# A nanobody against an archaeal RelE/ParE toxin

The starting design is a 118-residue nanobody, modelled against a RelE/ParE family toxin of a type II toxin-antitoxin system from the DPANN group.

Target sequence: MSYQLKWSNLALESLEKLPFEIAERILKKLDQVKENPKHFIEGLVGLDFKKVRVGDYRVLVDLLENEKIIAIRDLGHRKNIYKKYKTD

Starting nanobody: QVKLEESGGGLVQAGGSLRLSCAASGSNSNPNIMGWFRQAPGKEREFVADILVKFGTTYYADSVKGRFTIYRDNYKNTVYLQMNSLKPEDTAVYYCNAADARLGIEYWGQGTQVTVSS

A model of the two together, with the target as the first chain:
């Protein structure tokens, strides 16, 4: 049984700001992820959410295993995406 | 300011087909995502399908994959749900849903009844 993807407003805004070809790569990767999330979804040290890697981009997610939902919280380039979530 | 109007519901025998339409109207309507949810009596509203408007990417609930197709009219803010191989368990009120992520606004239609007899 595949997972349902749930897009936050922030994640949709971020996706629409990307070059079209990069956005399509992210969308295609997420189609793979929802069929086998534990294979693709990685934890993050010091953060409550998890990530999916797509080239130089990162998709930040919550994995809700009981509900079979992948909640897409945000996405962006690896150099920038974590800056707004660091609390050091 | 955006209004969603569903149509195409009705009574159909099992194995039959229906096409639901959802027209978005109102000044400057520009949703990012449009889709369908359904609610059967005594059950929670459940996701059926949606489409990312800019990219054309579609998502389906497992229970409808291969039987339902969501698509959009490029010249109108209208989204369609083609429902084939209908089963009695597809009986529900179907709600059109749209979201505008830039404004943080979500819209719902009034619903259209689909009844599938055995």
């Amino acid at each position: 049984m595949s997972y349902q993807l749930k897009w936050s407003n922030l994640a949709l805004e971020s996706l629409e700001k990307l070059p079209f070809e990069i956005a399509e790569r992210i969308l295609k990767k997420l189609d793979q992820v929802k069929e086998n999330p534990k294979h693709f979804i990685e934890g993050l040290v010091g953060l409550d959410f998890k990530k999916v890697r797509v080239g130089d981009y990162r998709v930040l997610v919550d994995l809700l295993e009981n509900e079979k939902i992948i909640a897409i919280r945000d996405l962006g380039h690896r150099k920038n995406i974590y800056k707004k979530y660091k609390t050091d | 300011q955006v209004k969603l109007e569903e149509s195409g519901g009705g009574l159909v025998q099992a194995g039959g087909s229906l096409r639901l339409s959802c027209a978005a109207s109102g000044s400057n309507s520009n949703p990012n995502i449009m889709g369908w949810f359904r609610q059967a009596p005594g059950k929670e509203r459940e996701f059926v399908a949606d489409i990312l408007v800019k990219f054309g990417t579609t998502y389906y609930a497992d229970s409808v994959k291969g039987r339902f197709t969501i698509y959009r009219d490029n010249y109108k803010n209208t989204v369609y749900l083609q429902m084939n191989s209908l089963k009695p368990e597809d009986t529900a009120v179907y709600y059109c849903n749209a979201a505008d992520a830039r404004l943080g606004i979500e819209y719902w239609g009034q619903g259209t009844q689909v009844t599938v007899s055995s």

Nothing here is assayed: all structures and effects on binding are model predictions. Numbering is sequential along each chain and follows no antibody scheme.

CDR2 supplies much of the interface. Its F55 nestles among target L15, E16, F20, A23 and L27, while its L52 and Y59 lean on target W7 and L5, respectively. Binder N32 and K54 both hydrogen-bond to target E16, and A101 in CDR3 meets target N9 and L12. From the framework, F47 rests against target Q4, and K65 hydrogen-bonds to target S2 while lying near the like-charged target K34.

## Design 1: F55->Y and G104->S

Binder F55 gains a hydroxyl within its largely hydrophobic patch, and G104 in CDR3, which grazes target N9, gains a small polar side chain. The pair is predicted to destabilize the complex. No reliable pose emerges; burying the hydroxyl may be costly, but either swap could be responsible.

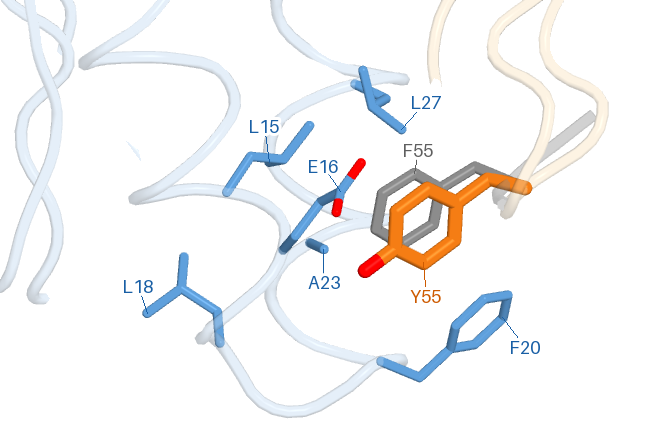
F55->Y overlaid on the parent pose near target L15, E16, F20, A23 and L27, with the old side chain gray, the new one orange and target residues blue. Here and below, any dashes link polar atoms that lie close in one sampled model; the discussion ignores those that don't recur across predictions.

## Design 2: G104->I

Binder G104, just brushing target N9, now changes alone to a branched hydrophobe. The calculation disfavors it. The binding mode is uncertain, but the loop may need glycine's small size or backbone freedom.

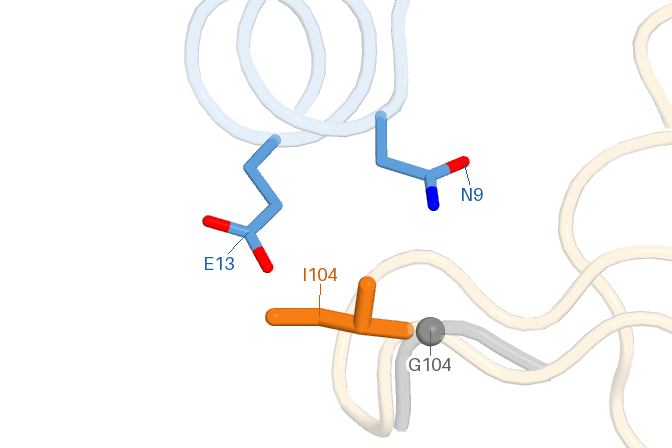
G104->I beside target N9 and E13.

## Design 3: K54->L and L103->R

K54 in CDR2 lies against target E16 and hydrogen-bonds to its backbone, whereas L103 in CDR3 has no lasting target contact. Together the swaps are predicted to be beneficial, and both enter the parent sequence.

Binder L54 keeps the packing without the hydrogen bond, and R103 finds no steady partner. The contacts do not explain the gain.

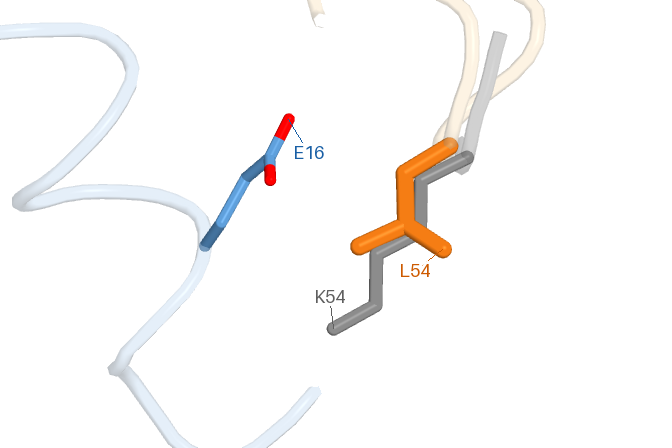
K54->L next to target E16.

## Design 4: A99->Y and R102->F

Two aromatics enter CDR3, replacing A99, which has no consistent target contact, and R102, which forms a salt bridge with target E16. This design comes out far behind in the prediction and cannot be placed with confidence. The missing positive charge, the added bulk or both could be to blame.

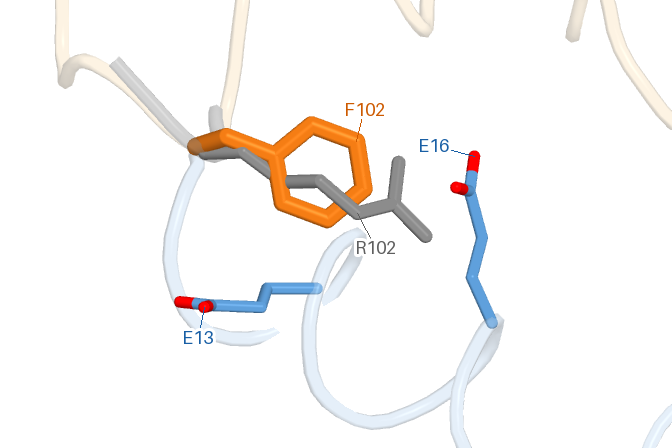
R102->F overlaid on the parent pose, with target E13 and E16.

## Design 5: N32->R and Y59->K

N32 in CDR1 hydrogen-bonds to target E16, and binder Y59 rests on target L5 while hydrogen-bonding to target W7. Making both basic is predicted to be severely damaging. The pose is unresolved, though long, flexible side chains plausibly substitute poorly for a compact amide and a flat ring.

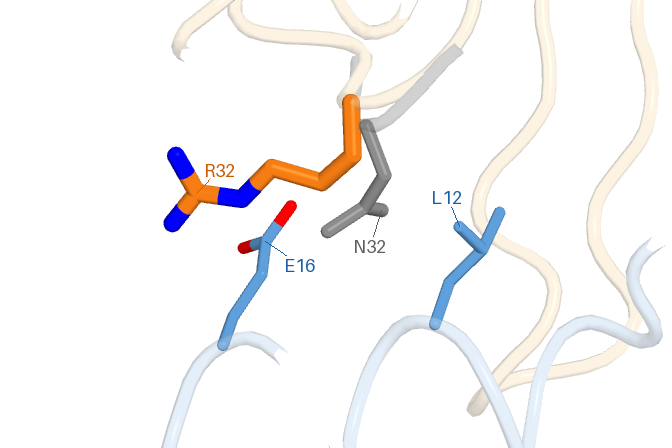
N32->R overlaid on the parent pose, with target L12 and E16.

## Design 6: L54->K and F55->M

Binder L54, against target E16, reverts to lysine, while methionine replaces the ring lodged among target L15, F20, A23 and L27. The combination is strongly disfavored by the calculation, with no dependable pose. Because the starting interface accommodates K54, suspicion falls on losing the rigid ring.

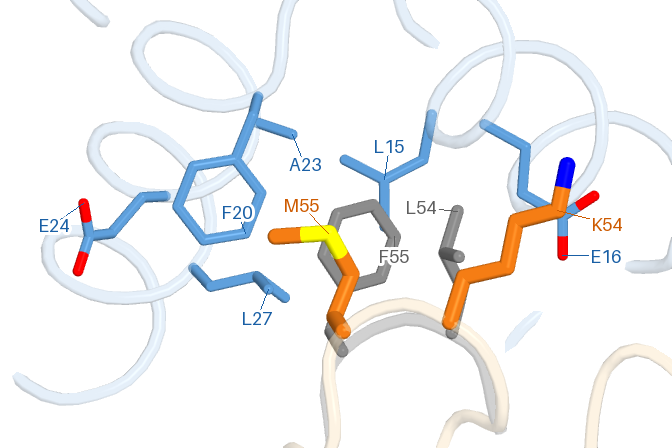
F55->M and L54->K with target L15, E16, F20, A23, E24 and L27.

## Design 7: F55->N and Y59->F

Binder F55 becomes small and polar in its hydrophobic patch, and Y59, which contacts target L5 and W7, loses its hydroxyl. These swaps are predicted to destabilize the complex greatly. No convincing pose remains. Asparagine would probably leave the patch underfilled, and removing the hydroxyl may cost a hydrogen bond.

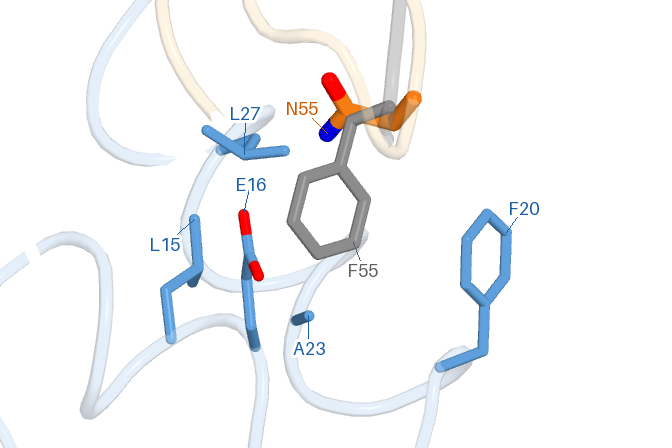
F55->N overlaid on the parent pose, among target L15, E16, F20, A23 and L27.

## Design 8: A99->R

Binder A99, without a steady target partner, becomes a long, positively charged residue. In this parent sequence, the swap is predicted to be highly deleterious. There is no trustworthy pose to inspect, but one possibility is crowding or repulsion in a CDR3 already carrying R102 and R103.

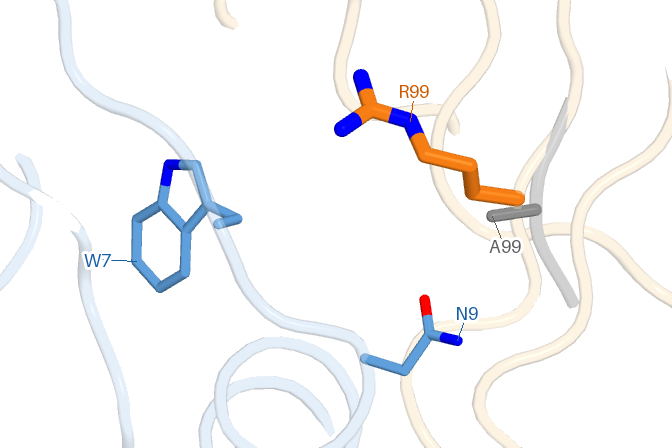
A99->R overlaid on the parent pose, near target W7 and N9.

## Design 9: R102->W

Tryptophan replaces binder R102, the salt-bridge partner of target E16. The prediction puts this design far behind, and its placement is uncertain. As with phenylalanine earlier, a bulky, uncharged ring seems ill suited to this acidic stretch of target helix.

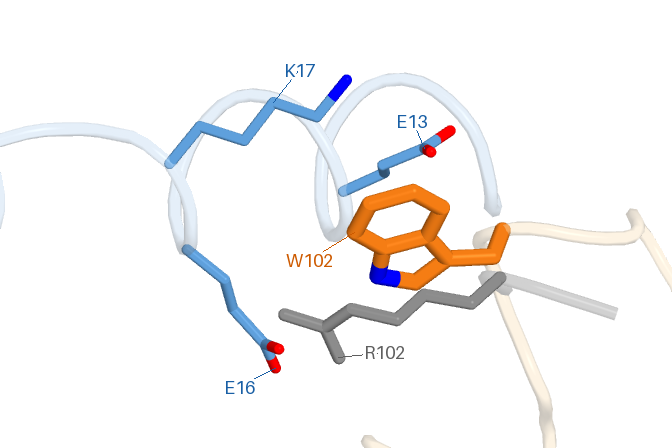
R102->W overlaid on the parent pose, with target E13, E16 and K17.

## Design 10: F55->I and Y59->L

Two CDR2 rings turn aliphatic: F55 in the patch around target L15 and F20, and Y59 beside target L5 and W7. The change is predicted to be very damaging. Although the model settles on no pose, the result suggests that hydrophobicity alone cannot replace aromatic shape at one or both sites.

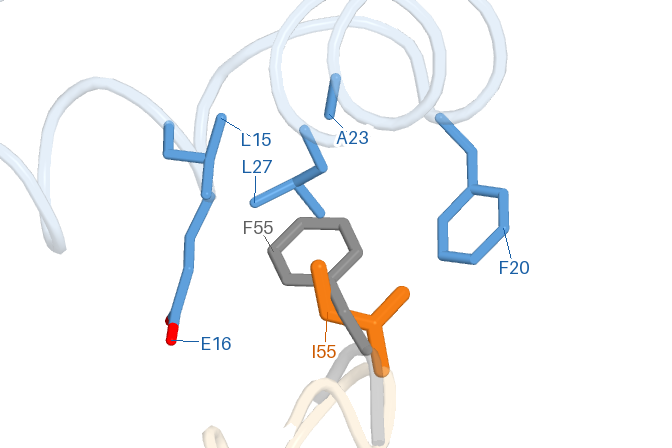
F55->I overlaid on the parent pose, among target L15, E16, F20, A23 and L27.

## Design 11: A99->P

Proline replaces binder A99, which makes no persistent contact from the base of CDR3. It is disfavored by the calculation. The geometry is unresolved, but proline could distort the backbone leading into the loop.

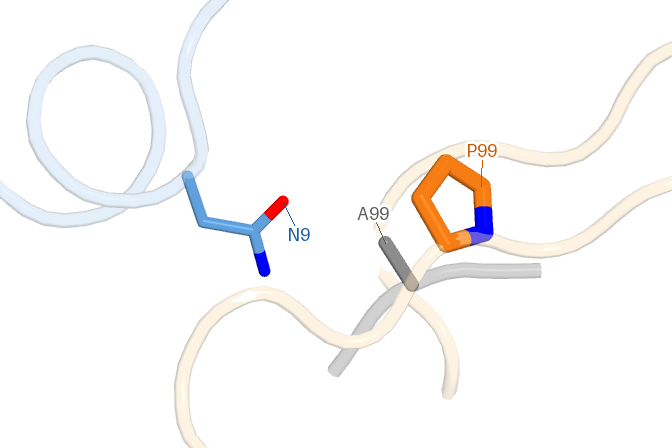
A99->P near target N9.

## Design 12: L54->K and R102->K

Two binder residues touching target E16 become lysine: L54, which lies against it, and R102, which forms the salt bridge. The pair is predicted to stabilize the complex and passes into the parent sequence.

Binder K54 recovers its hydrogen bond to the backbone of target E16. Binder K102 gives up the bridge and only skims target E13, while framework K65 gains a salt bridge to target E35. These gains may outweigh the loss, though neither swap can be credited alone.

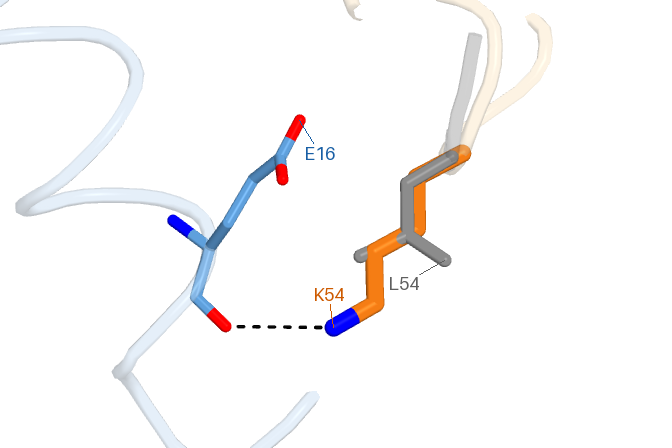
L54->K beside target E16.

## Design 13: A99->R

Arginine again replaces binder A99, still without a regular contact, now alongside K54 and K102. This time it comes out far ahead in the prediction, and the parent sequence takes it up.

Binder R99 hydrogen-bonds to the backbone of target W7, a strand residue that its long side chain can reach. Only binder positions 54 and 102 differ from design 8, so the effect depends on context. Perhaps lysine at 102 lets CDR3 settle differently.

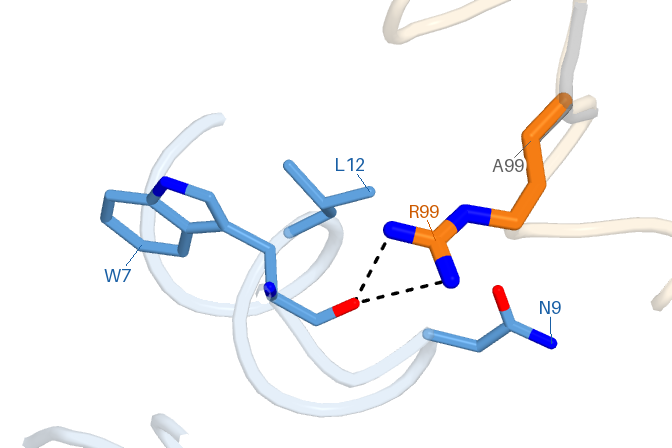
A99->R with target W7, N9 and L12.

## Design 14: T58->A and R99->W

T58 in CDR2, with no sustained target contact, is trimmed, and binder R99, bonded to the backbone of target W7, becomes aromatic. The result is predicted to be strongly deleterious.

Binder A58 stays uninvolved, while W99 lies against target N9 and hydrogen-bonds to it. Binder I33 and D62 gain packing against target L12 and M1, respectively, and binder K65 is no longer near target K34. However, the bond to target W7 disappears, as does a backbone hydrogen bond between binder K102 and target E13. Those losses may matter more than the new contacts.

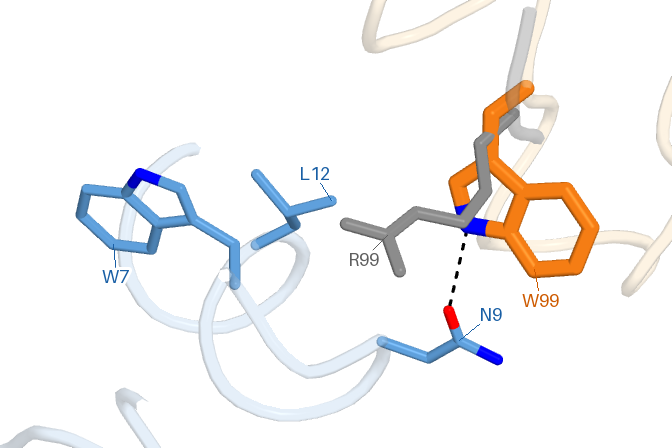
R99->W with target W7, N9 and L12.

## Design 15: R99->K and K102->T

Binder R99 and K102, which have backbone hydrogen bonds with target W7 and E13 respectively, both shorten. The calculation heavily disfavors the pair and yields no secure pose. Lysine may not reproduce arginine's hydrogen-bonding geometry, and threonine removes a positive charge near the acidic helix; the two effects cannot be separated.

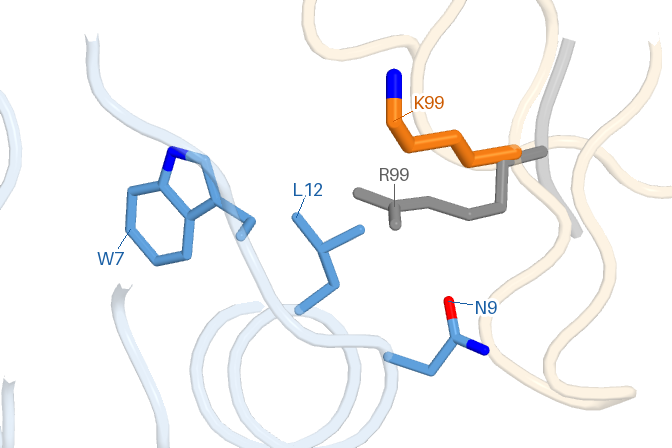
R99->K with target W7, N9 and L12.

## Design 16: S29->I and I33->L

Both swaps fall in CDR1, where S29 has no stable target contact and I33 only grazes target L12. They are predicted to be advantageous and are kept.

Binder I29 remains unengaged, but L33 now sits against target L12, as does binder R99. Leucine's different branching probably fits this hydrophobic spot better, although a contribution from I29 cannot be excluded.

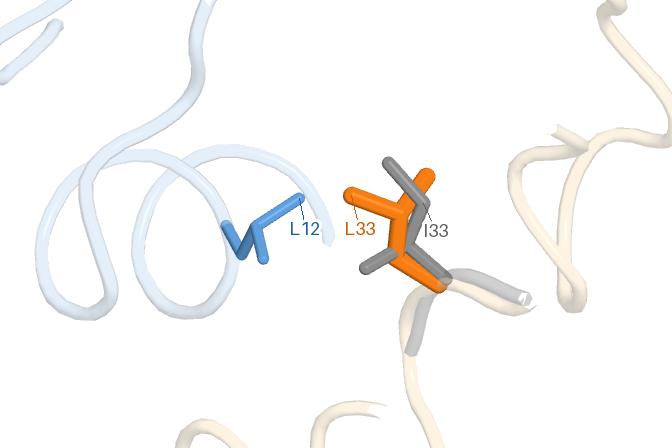
I33->L beside target L12.

## What the target wants from a binder

Design 16 is the best overall, far ahead of the start in the prediction and with a confidently modelled interface. It carries S29->I, I33->L, A99->R, R102->K and L103->R.

Final nanobody: QVKLEESGGGLVQAGGSLRLSCAASGSNINPNLMGWFRQAPGKEREFVADILVKFGTTYYADSVKGRFTIYRDNYKNTVYLQMNSLKPEDTAVYYCNARDAKRGIEYWGQGTQVTVSS

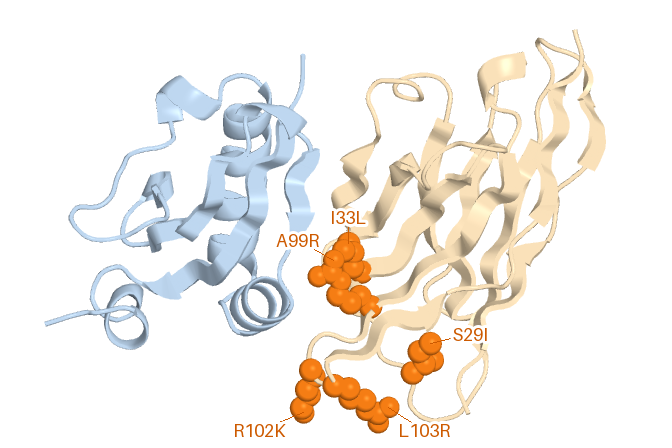
The whole final complex, with the target pale blue, the binder pale orange and side chains that differ from the start as orange spheres.

The predictions favor an aromatic core in CDR2, with F55 among target L15, F20, A23 and L27 and Y59 against target L5. Every design altering either ring falls behind, though always with a second swap present. Binder F47, L52 and A101 add packing but are never varied.

Around that core, the favored arrangement has binder N32 and K54 hydrogen-bonding to target E16, and binder L33 covering target L12. In CDR3, R99 bonds to target N9 and the backbone of target W7, but its predicted benefit appears only with K54 and K102 in place.

The calculations argue for keeping binder position 102 basic and 104 glycine, and for avoiding aromatics at 99 or 102 and proline at 99. Overall, they favor rings on the target's hydrophobic patch, polar or basic partners along its acidic helix, and an arginine reaching its strand backbone.